# Substitutions in an antibody Fv against acylphosphatase

Target, acylphosphatase: MYAIISGRVQGVFFRVNTKNKAYELGLTGWVKNRWDGKVEVACEGAKEKIDKMLEWLKKGPKYAKVTNVEHYFDVKEEGFQDFEIVF

Starting Fv, with heavy and light chains each numbered sequentially: VH: QVQLQQSGPRLVRPSQTLSLTCAISGDSINRGGSFWSWIRQSPSRGLEWLGRTTYDDEWFDDYAVSVKSRITVNPDTSRNQFTLQLNSVTPEDTALYYCARDNDQLSLSASGFDYWGQGTLVTVSS VL: QSALTQPASVSGSPGQSITISCTGTSSDIGYNDYVSWYQQHPDKAPKVLLYEVSKRPSGVSSRFSGSKSGNTASLTISGLQAEDQADYHCSSLNSNNKDVFGGGTKLTVL

Folding the sequences together gives this model.
Amino acid sequence: MYAIISGRVQGVFFRVNTKNKAYELGLTGWVKNRWDGKVEVACEGAKEKIDKMLEWLKKGPKYAKVTNVEHYFDVKEEGFQDFEIVF
Amino acid sequence: QVQLQQSGPRLVRPSQTLSLTCAISGDSINRGGSFWSWIRQSPSRGLEWLGRTTYDDEWFDDYAVSVKSRITVNPDTSRNQFTLQLNSVTPEDTALYYCARDNDQLSLSASGFDYWGQGTLVTVSS
Amino acid sequence: QSALTQPASVSGSPGQSITISCTGTSSDIGYNDYVSWYQQHPDKAPKVLLYEVSKRPSGVSSRFSGSKSGNTASLTISGLQAEDQADYHCSSLNSNNKDVFGGGTKLTVL
């Protein structure tokens, strides 16, 4: 899955909370802050676990205000070995 | 143990800038995982959150609407402290000022404002 | 002109239970579960008693409990003790991520 999260999503520990959620769910991939103030996520794993990640991304951590989650399931698999915060 | 130690003047003249400092021991201001806030208390208004700063690979700020045009919260990583600057003060800014730590949910106790400074009573008067 | 409404004072006798209310709106108390309670003794900084409506930090007595229904949060103190005489403040994180407080409640132990 590839997702773009919009709203007040930077400066609220969104990326580190996404990483922790990915470890809880057993997902691999990455998360990063975009220059335009959005957050990007790529994750790979079981469909059920990806669906749970998507539901979590719609809420985010305590100080986040998520206004939109644009997402795509039909993406090329990269074979990620871990879940990383990227820059 | 985490301790927040405040310093700054107790008397400020109207139209001047109120400046207070909060020095942190037992934690690092740029560790990430916490928000660093200023809160004031007066008999007429009770507790009032003013603003906060946090480090999440960059510094991010948020301020109460009531003071947004006059407030700055500045981190100082070299001294492990953060400051409040409140411009153009009036007697209505007379209050007991606190700095406080607010934890997030990143394995630091997610417990609201869990550590407070000792408080600084600031009087705005001629 | 607090954002959240609390009674100005409450009183109780040792051993009784008392409840302090905190009423807001659908944009704060009713918006999420980021509601906290603070105890403040005279000339002291506030101390967190509860966060996320009902969760107690380590070292806070189980005599303190919290609940929420609609736009009203409640702090209940059971087995009232003389040391519970203090000011009590509620707070909420509103829909714009601003922290807002109640006006405070003075608890007198008779």
């Amino acid at each position: 899955m590839y997702a773009i999260i919009s709203g007040r999503v930077q400066g609220v520990f969104f990326r580190v909370n996404t990483k922790n959620k990915a470890y809880e769910l057993g997902l691999t991939g990455w998360v990063k802050n975009r220059w335009d103030g959005k957050v990007e996520v790529a994750c790979e794993g079981a469909k059920e676990k990806i669906d749970k990640m998507l539901e979590w991304l719609k809420k985010g951590p305590k100080y986040a205000k998520v206004t939109n989650v644009e997402h795509y399931f039909d993406v090329k698999e990269e074979g990620f070995q871990d879940f990383e915060i990227v820059f | 143990q985490v301790q927040l130690q405040q310093s700054g003047p107790r008397l400020v003249r109207p139209s001047q800038t109120l400046s207070l400092t909060c020095a942190i021991s037992g934690d690092s201001i740029n560790r990430g995982g916490s928000f660093w806030s200023w809160i004031r208390q007066s008999p007429s208004r009770g507790l009032e959150w003013l603003g906060r700063t946090t480090y999440d690979d960059e510094w991010f700020d948020d301020y109460a609407v009531s003071v947004k045009s006059r407030i700055t919260v500045n981190p100082d990583t070299s001294r492990n402290q953060f400051t409040l600057q409140l411009n153009s003060v009036t007697p209505e800014d007379t209050a007991l000022y606190y700095c406080a730590r607010d934890n997030d949910q990143l394995s630091l106790s997610a417990s609201g404002f869990d550590y407070w400074g000792q408080g600084t009573l600031v009087t705005v008067s001629s | 002109q607090s954002a959240l409404t609390q009674p100005a004072s409450v009183s109780g006798s040792p051993g009784q239970s008392i409840t302090i209310s905190c009423t807001g709106t659908s944009s704060d108390i009713g918006y999420n579960d980021y509601v906290s309670w603070y105890q403040q003794h005279p000339d002291k900084a506030p101390k967190v008693l509860l966060y996320e409506v009902s969760k107690r930090p380590s070292g806070v007595s189980s005599r303190f409990s919290g609940s929420k229904s609609g736009n009203t949060a409640s702090l209940t103190i059971s087995g009232l003790q003389a040391e519970d005489q203090a000011d009590y403040h509620c707070s909420s994180l509103n829909s714009n991520n601003k922290d807002v407080f109640g006006g405070g409640t003075k608890l007198t132990v008779l």

Every structure and binding outcome here is a computer prediction rather than a measurement.

## Aspartate in place of heavy Thr54

Q: Heavy Thr54, in CDR-H2, only grazes target Gly11 and Phe13. Does aspartate strengthen or weaken the predicted complex?

A: It strengthens it greatly, and this variant becomes the incumbent, the best design so far. Asp54 packs against target Phe13. The closer fit probably helps, and the negative charge may suit a site that includes target Arg15.

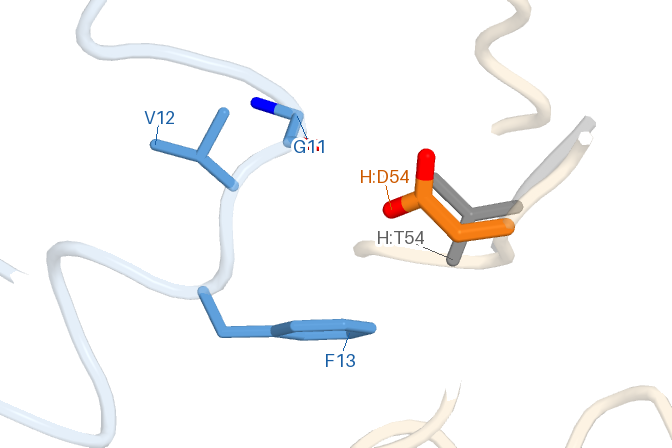
Aspartate (orange) in place of heavy Thr54 (gray), with target Gly11, Val12 and Phe13 (blue). In every panel, a dashed line is a polar contact in that particular model; the text goes by what most predictions agree on, which may be fewer bonds.

## Arginine in place of heavy Phe60

Q: Heavy Phe60, in CDR-H2, rests on target Gln10 and Gly11. Pick the word for the arginine variant's predicted binding: stronger or weaker?

A: Much weaker, so the incumbent stays. The model cannot place this variant with confidence, leaving its contacts unknown. Losing a flat ring against the target's loop is a plausible cause.

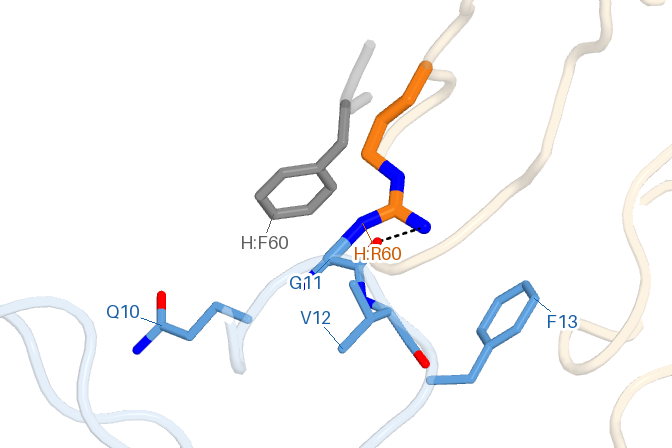
Arginine in place of heavy Phe60, with target Gln10 through Phe13.

## Threonine in place of heavy Ser34

Q: Heavy Ser34, in CDR-H1, makes only faint contact with target Phe13. Does the threonine variant lose or gain predicted affinity relative to the incumbent?

A: Neither, and serine stays. Thr34 is just as marginal a contact, so its extra methyl group seems to find little to do.

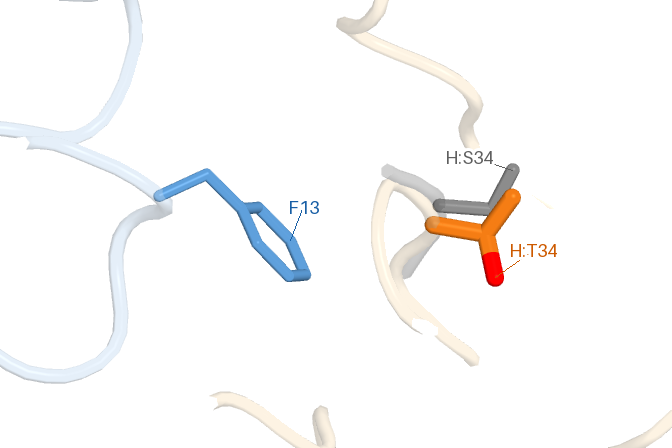
Threonine in place of heavy Ser34, with target Phe13.

## Lysine in place of light Asn97

Q: Light Asn97, in CDR-L3, lies against target Tyr63 and hydrogen-bonds to its backbone. Is the lysine variant predicted to be a stronger binder?

A: Yes, stronger, and it becomes the incumbent. Lys97 hydrogen-bonds to the backbone of target Lys62 and Ala64 and lies along Tyr63, Ala64 and Lys65. Its longer reach probably engages more of this loop, despite the positive charges nearby.

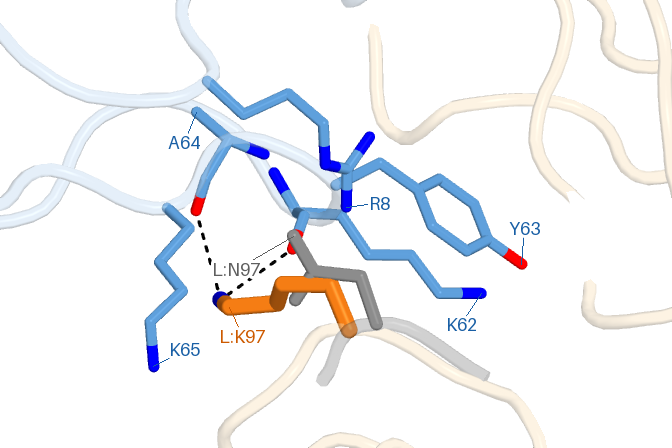
Lysine in place of light Asn97, with target Arg8 and Lys62 through Lys65.

## Methionine in place of heavy Gly33

Q: Heavy Gly33, in CDR-H1, just brushes target Phe13. Does methionine strengthen or weaken the modelled complex?

A: It does neither, so glycine stays. Met33 still hardly reaches target Phe13, which suggests that little of its hydrophobic surface is buried.

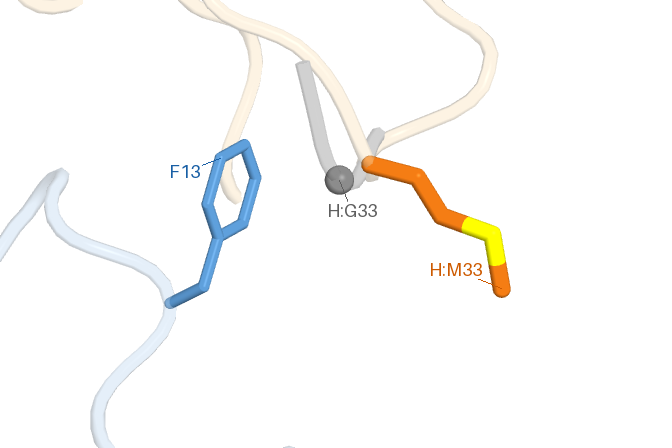
Methionine in place of heavy Gly33, with target Phe13.

## Leucine in place of heavy Phe35

Q: Heavy Phe35, in CDR-H1, packs against target Phe13 and Tyr63. Which word fits the leucine variant's expected binding: stronger or weaker?

A: Weaker, and the incumbent stands. Leu35 touches both target residues too, but a smaller aliphatic side chain probably fits their aromatic rings less well than another ring does.

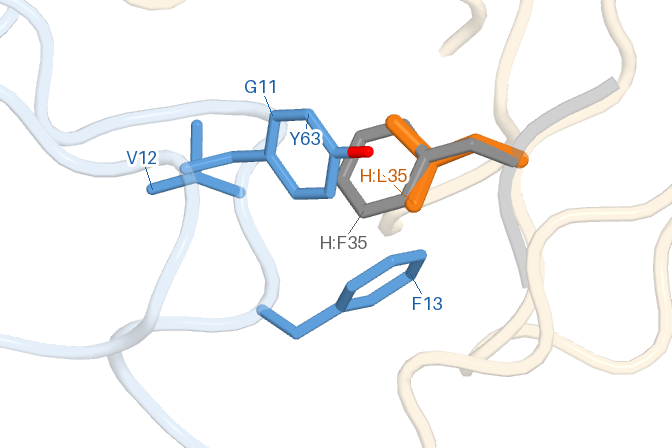
Leucine in place of heavy Phe35, with target Gly11, Val12, Phe13 and Tyr63.

## Threonine in place of heavy Asp54

Q: Heavy Asp54 sits against target Phe13. With light Lys97 now present, does returning to threonine lose or gain predicted affinity?

A: It loses affinity, so aspartate stays. Thr54 again only skims target Gly11 and Phe13, supporting the idea that aspartate's fit or charge matters here.

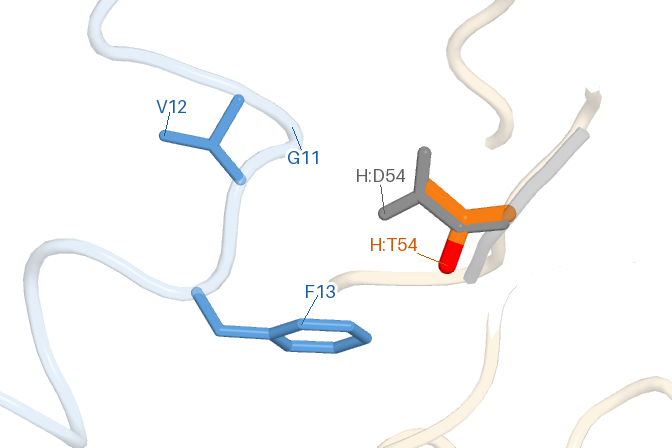
Threonine in place of heavy Asp54, with target Gly11, Val12 and Phe13.

## Isoleucine in place of heavy Phe35

Q: Heavy Phe35 contacts the aromatic target residues Phe13 and Tyr63. Is the isoleucine variant a stronger binder in the model?

A: No, it is weaker and is set aside. Ile35 keeps both partners, but light Asp99 loses its hydrogen bond to target Tyr63. Heavy Asp104 gains one to target Asn17, while heavy Gln105 meets target Pro61 and bonds to the backbone of target Lys62. These additions apparently cannot make up for the missing ring and lost bond.

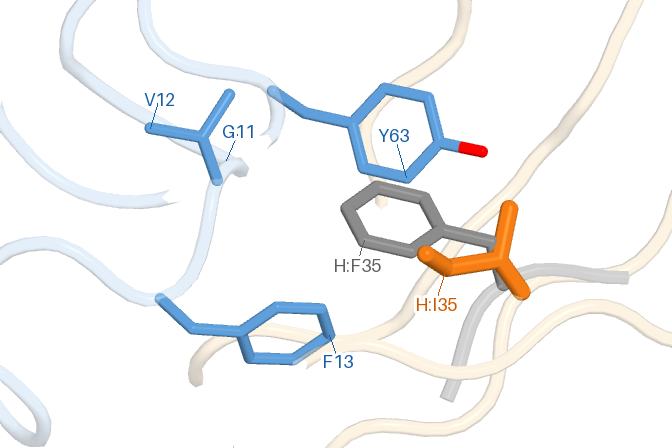
Isoleucine in place of heavy Phe35, with target Gly11, Val12, Phe13 and Tyr63.

## Valine in place of light Asp99

Q: Light Asp99, in CDR-L3, hydrogen-bonds to target Tyr63. Does valine strengthen or weaken the computed complex?

A: It weakens it, and aspartate stays. Val99 scarcely reaches the tyrosine, and its side chain cannot hydrogen-bond. That loss likely outweighs the new packing of heavy Leu106 against target Asn17 and Asn20.

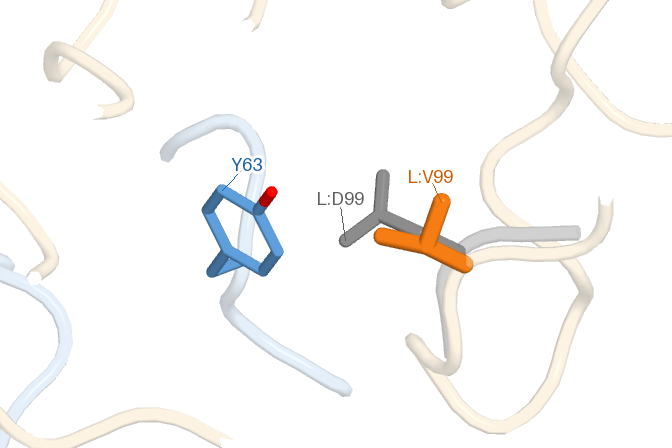
Valine in place of light Asp99, with target Tyr63.

## Proline in place of light Asn96

Q: Light Asn96, in CDR-L3, hydrogen-bonds to target Lys65. Choose a word for the proline variant's predicted binding: stronger or weaker?

A: Neither; it is about equal, and asparagine stays. The backbone of Pro96 hydrogen-bonds to target Arg8, perhaps offsetting the bond given up.

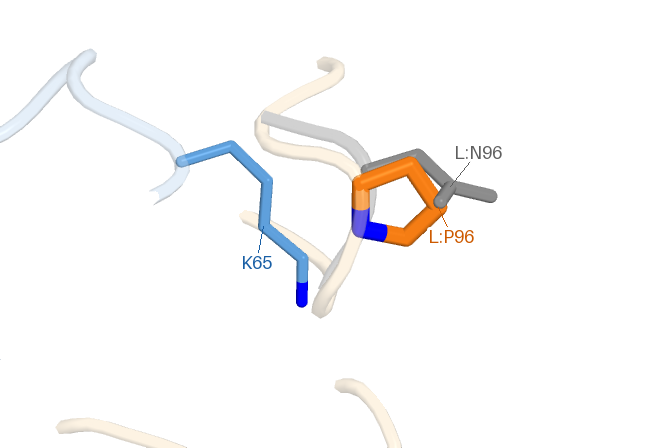
Proline in place of light Asn96, with target Lys65.

## Isoleucine in place of heavy Phe60

Q: Heavy Phe60 lies across target Gln10 and Gly11. Would you expect the isoleucine variant to lose or gain affinity?

A: It loses a great deal of predicted affinity, so the incumbent holds. Ile60 keeps only target Gly11, and the backbone of light Ser95 loses its hydrogen bond to target Lys65. Hydrophobicity alone seems insufficient where a broad ring fits.

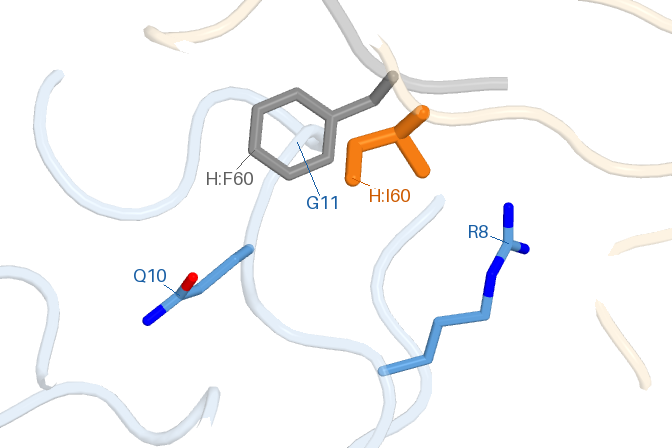
Isoleucine in place of heavy Phe60, with target Arg8, Gln10 and Gly11.

## Tyrosine in place of heavy Asp54

Q: Heavy Asp54 packs against target Phe13. Is the tyrosine variant expected to bind more strongly?

A: No, far more weakly, and aspartate stays. Tyr54 contacts target Gly11 and Phe13 and hydrogen-bonds to the glycine's backbone. However, heavy Phe60 loses target Gln10, heavy Asp62 loses its salt bridge to target Arg8, and light Ser95 loses its bond to target Lys65. The bulky ring probably shifts the target, and removing the charge may add to the cost.

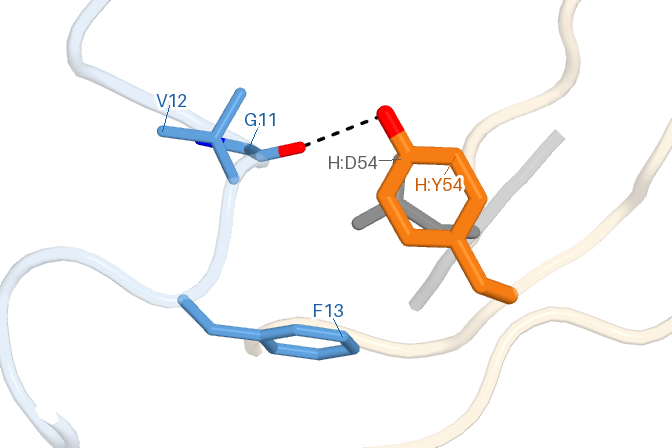
Tyrosine in place of heavy Asp54, with target Gly11, Val12 and Phe13.

## Glutamate in place of heavy Gly32

Q: Heavy Gly32, in CDR-H1, has only glancing contact with target Phe13. Does glutamate strengthen or weaken the predicted complex?

A: It strengthens it, giving a new incumbent. Glu32 packs against target Phe13 and Val16, and heavy Leu106 gains contact with target Asn17. No new salt bridge appears, so the benefit may come from extending the packing onto the target's helix.

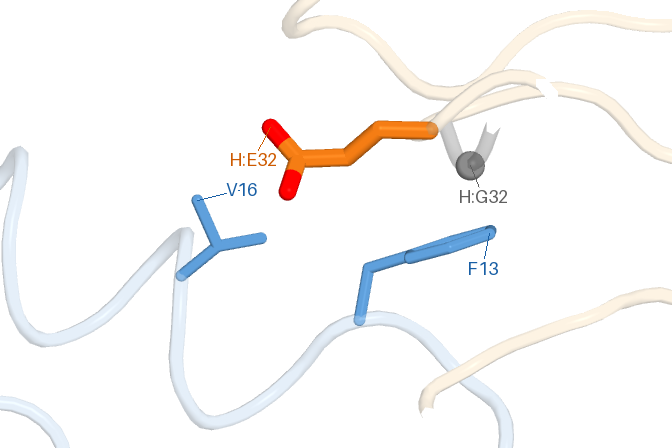
Glutamate in place of heavy Gly32, with target Phe13 and Val16.

## Methionine in place of heavy Gly33, beside Glu32

Q: Heavy Gly33 still only brushes target Phe13, but now follows a glutamate. Is predicted binding with methionine stronger or weaker?

A: Neither; it is about equal, and glycine stays. This time Met33 packs against target Phe13 and Val16. The contacts do not explain why that brings no gain.

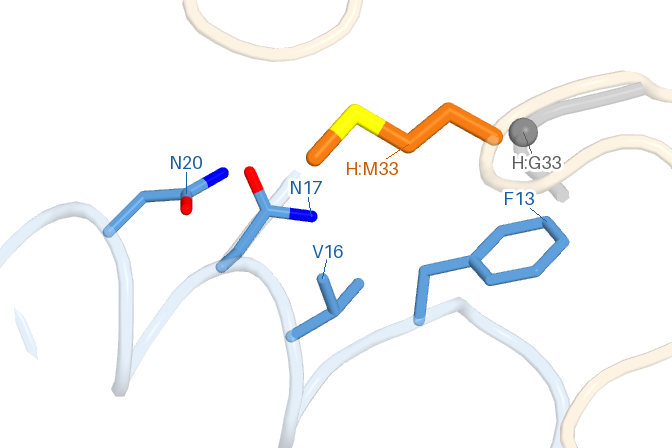
Methionine in place of heavy Gly33, with target Phe13, Val16, Asn17 and Asn20.

## Isoleucine in place of heavy Ser34

Q: Heavy Ser34 is barely within reach of target Phe13. Can you tell whether the isoleucine variant loses or gains computed affinity?

A: There is neither gain nor loss, so serine stays. Ile34 remains at the fringe, as threonine does, suggesting that this side chain contributes little to the interface.

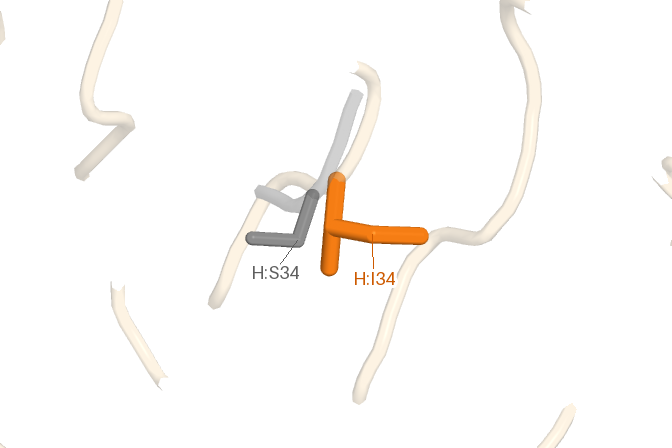
Isoleucine in place of heavy Ser34, with no target residue near enough to draw.

## Aspartate in place of light Asn96

Q: Light Asn96 shares a hydrogen bond with target Lys65. Is the aspartate variant predicted to be a stronger binder?

A: No, it is expected to bind about as well, and the incumbent remains. Asp96 forms a salt bridge with target Lys65, but the cost of drawing charges away from water may cancel the attraction.

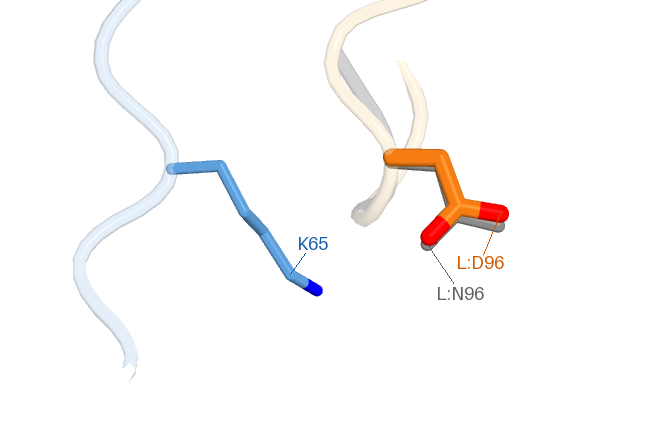
Aspartate in place of light Asn96, with target Lys65.

## Heavy Glu32, heavy Asp54 and light Lys97 together

The best design overall carries glutamate in place of heavy Gly32, aspartate in place of heavy Thr54 and lysine in place of light Asn97. It is predicted to bind far better than the start, with a confidently modelled interface.

Its sequence: VH: QVQLQQSGPRLVRPSQTLSLTCAISGDSINREGSFWSWIRQSPSRGLEWLGRTDYDDEWFDDYAVSVKSRITVNPDTSRNQFTLQLNSVTPEDTALYYCARDNDQLSLSASGFDYWGQGTLVTVSS VL: QSALTQPASVSGSPGQSITISCTGTSSDIGYNDYVSWYQQHPDKAPKVLLYEVSKRPSGVSSRFSGSKSGNTASLTISGLQAEDQADYHCSSLNSNKKDVFGGGTKLTVL

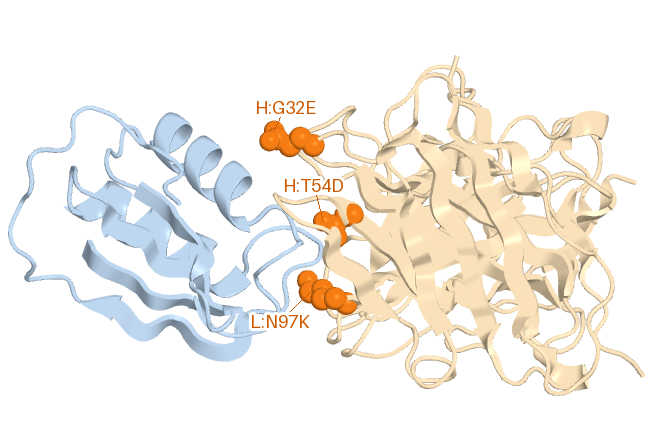
The whole complex, with the target pale blue, the binder pale orange and the substituted side chains as orange spheres.

## What acylphosphatase wants from a binder

The predictions favor aromatic rings at heavy Phe35, against target Val12, Phe13 and Tyr63, and at heavy Phe60, against target Gln10 and Gly11. Around target Phe13, they favor the compact heavy Asp54 and the longer heavy Glu32, which also reaches target Val16. Along the target's Lys62 to Lys65 loop, they favor hydrogen bonding: light Lys97 to the backbone and light Asp99 to target Tyr63.

In the model, heavy Asp56 and Asp57 also pair with target Arg15, heavy Asp62 with target Arg8, and heavy Asp102 with target Lys62, though no variant tests these positions.

The substitutions tried at heavy Gly33, heavy Ser34 and light Asn96 make little difference, even when they add contacts. The predictions argue against leucine or isoleucine at heavy 35, threonine at heavy 54 and valine at light 99, and most strongly against bulky tyrosine at heavy 54 or trading the ring at heavy 60 for arginine or isoleucine.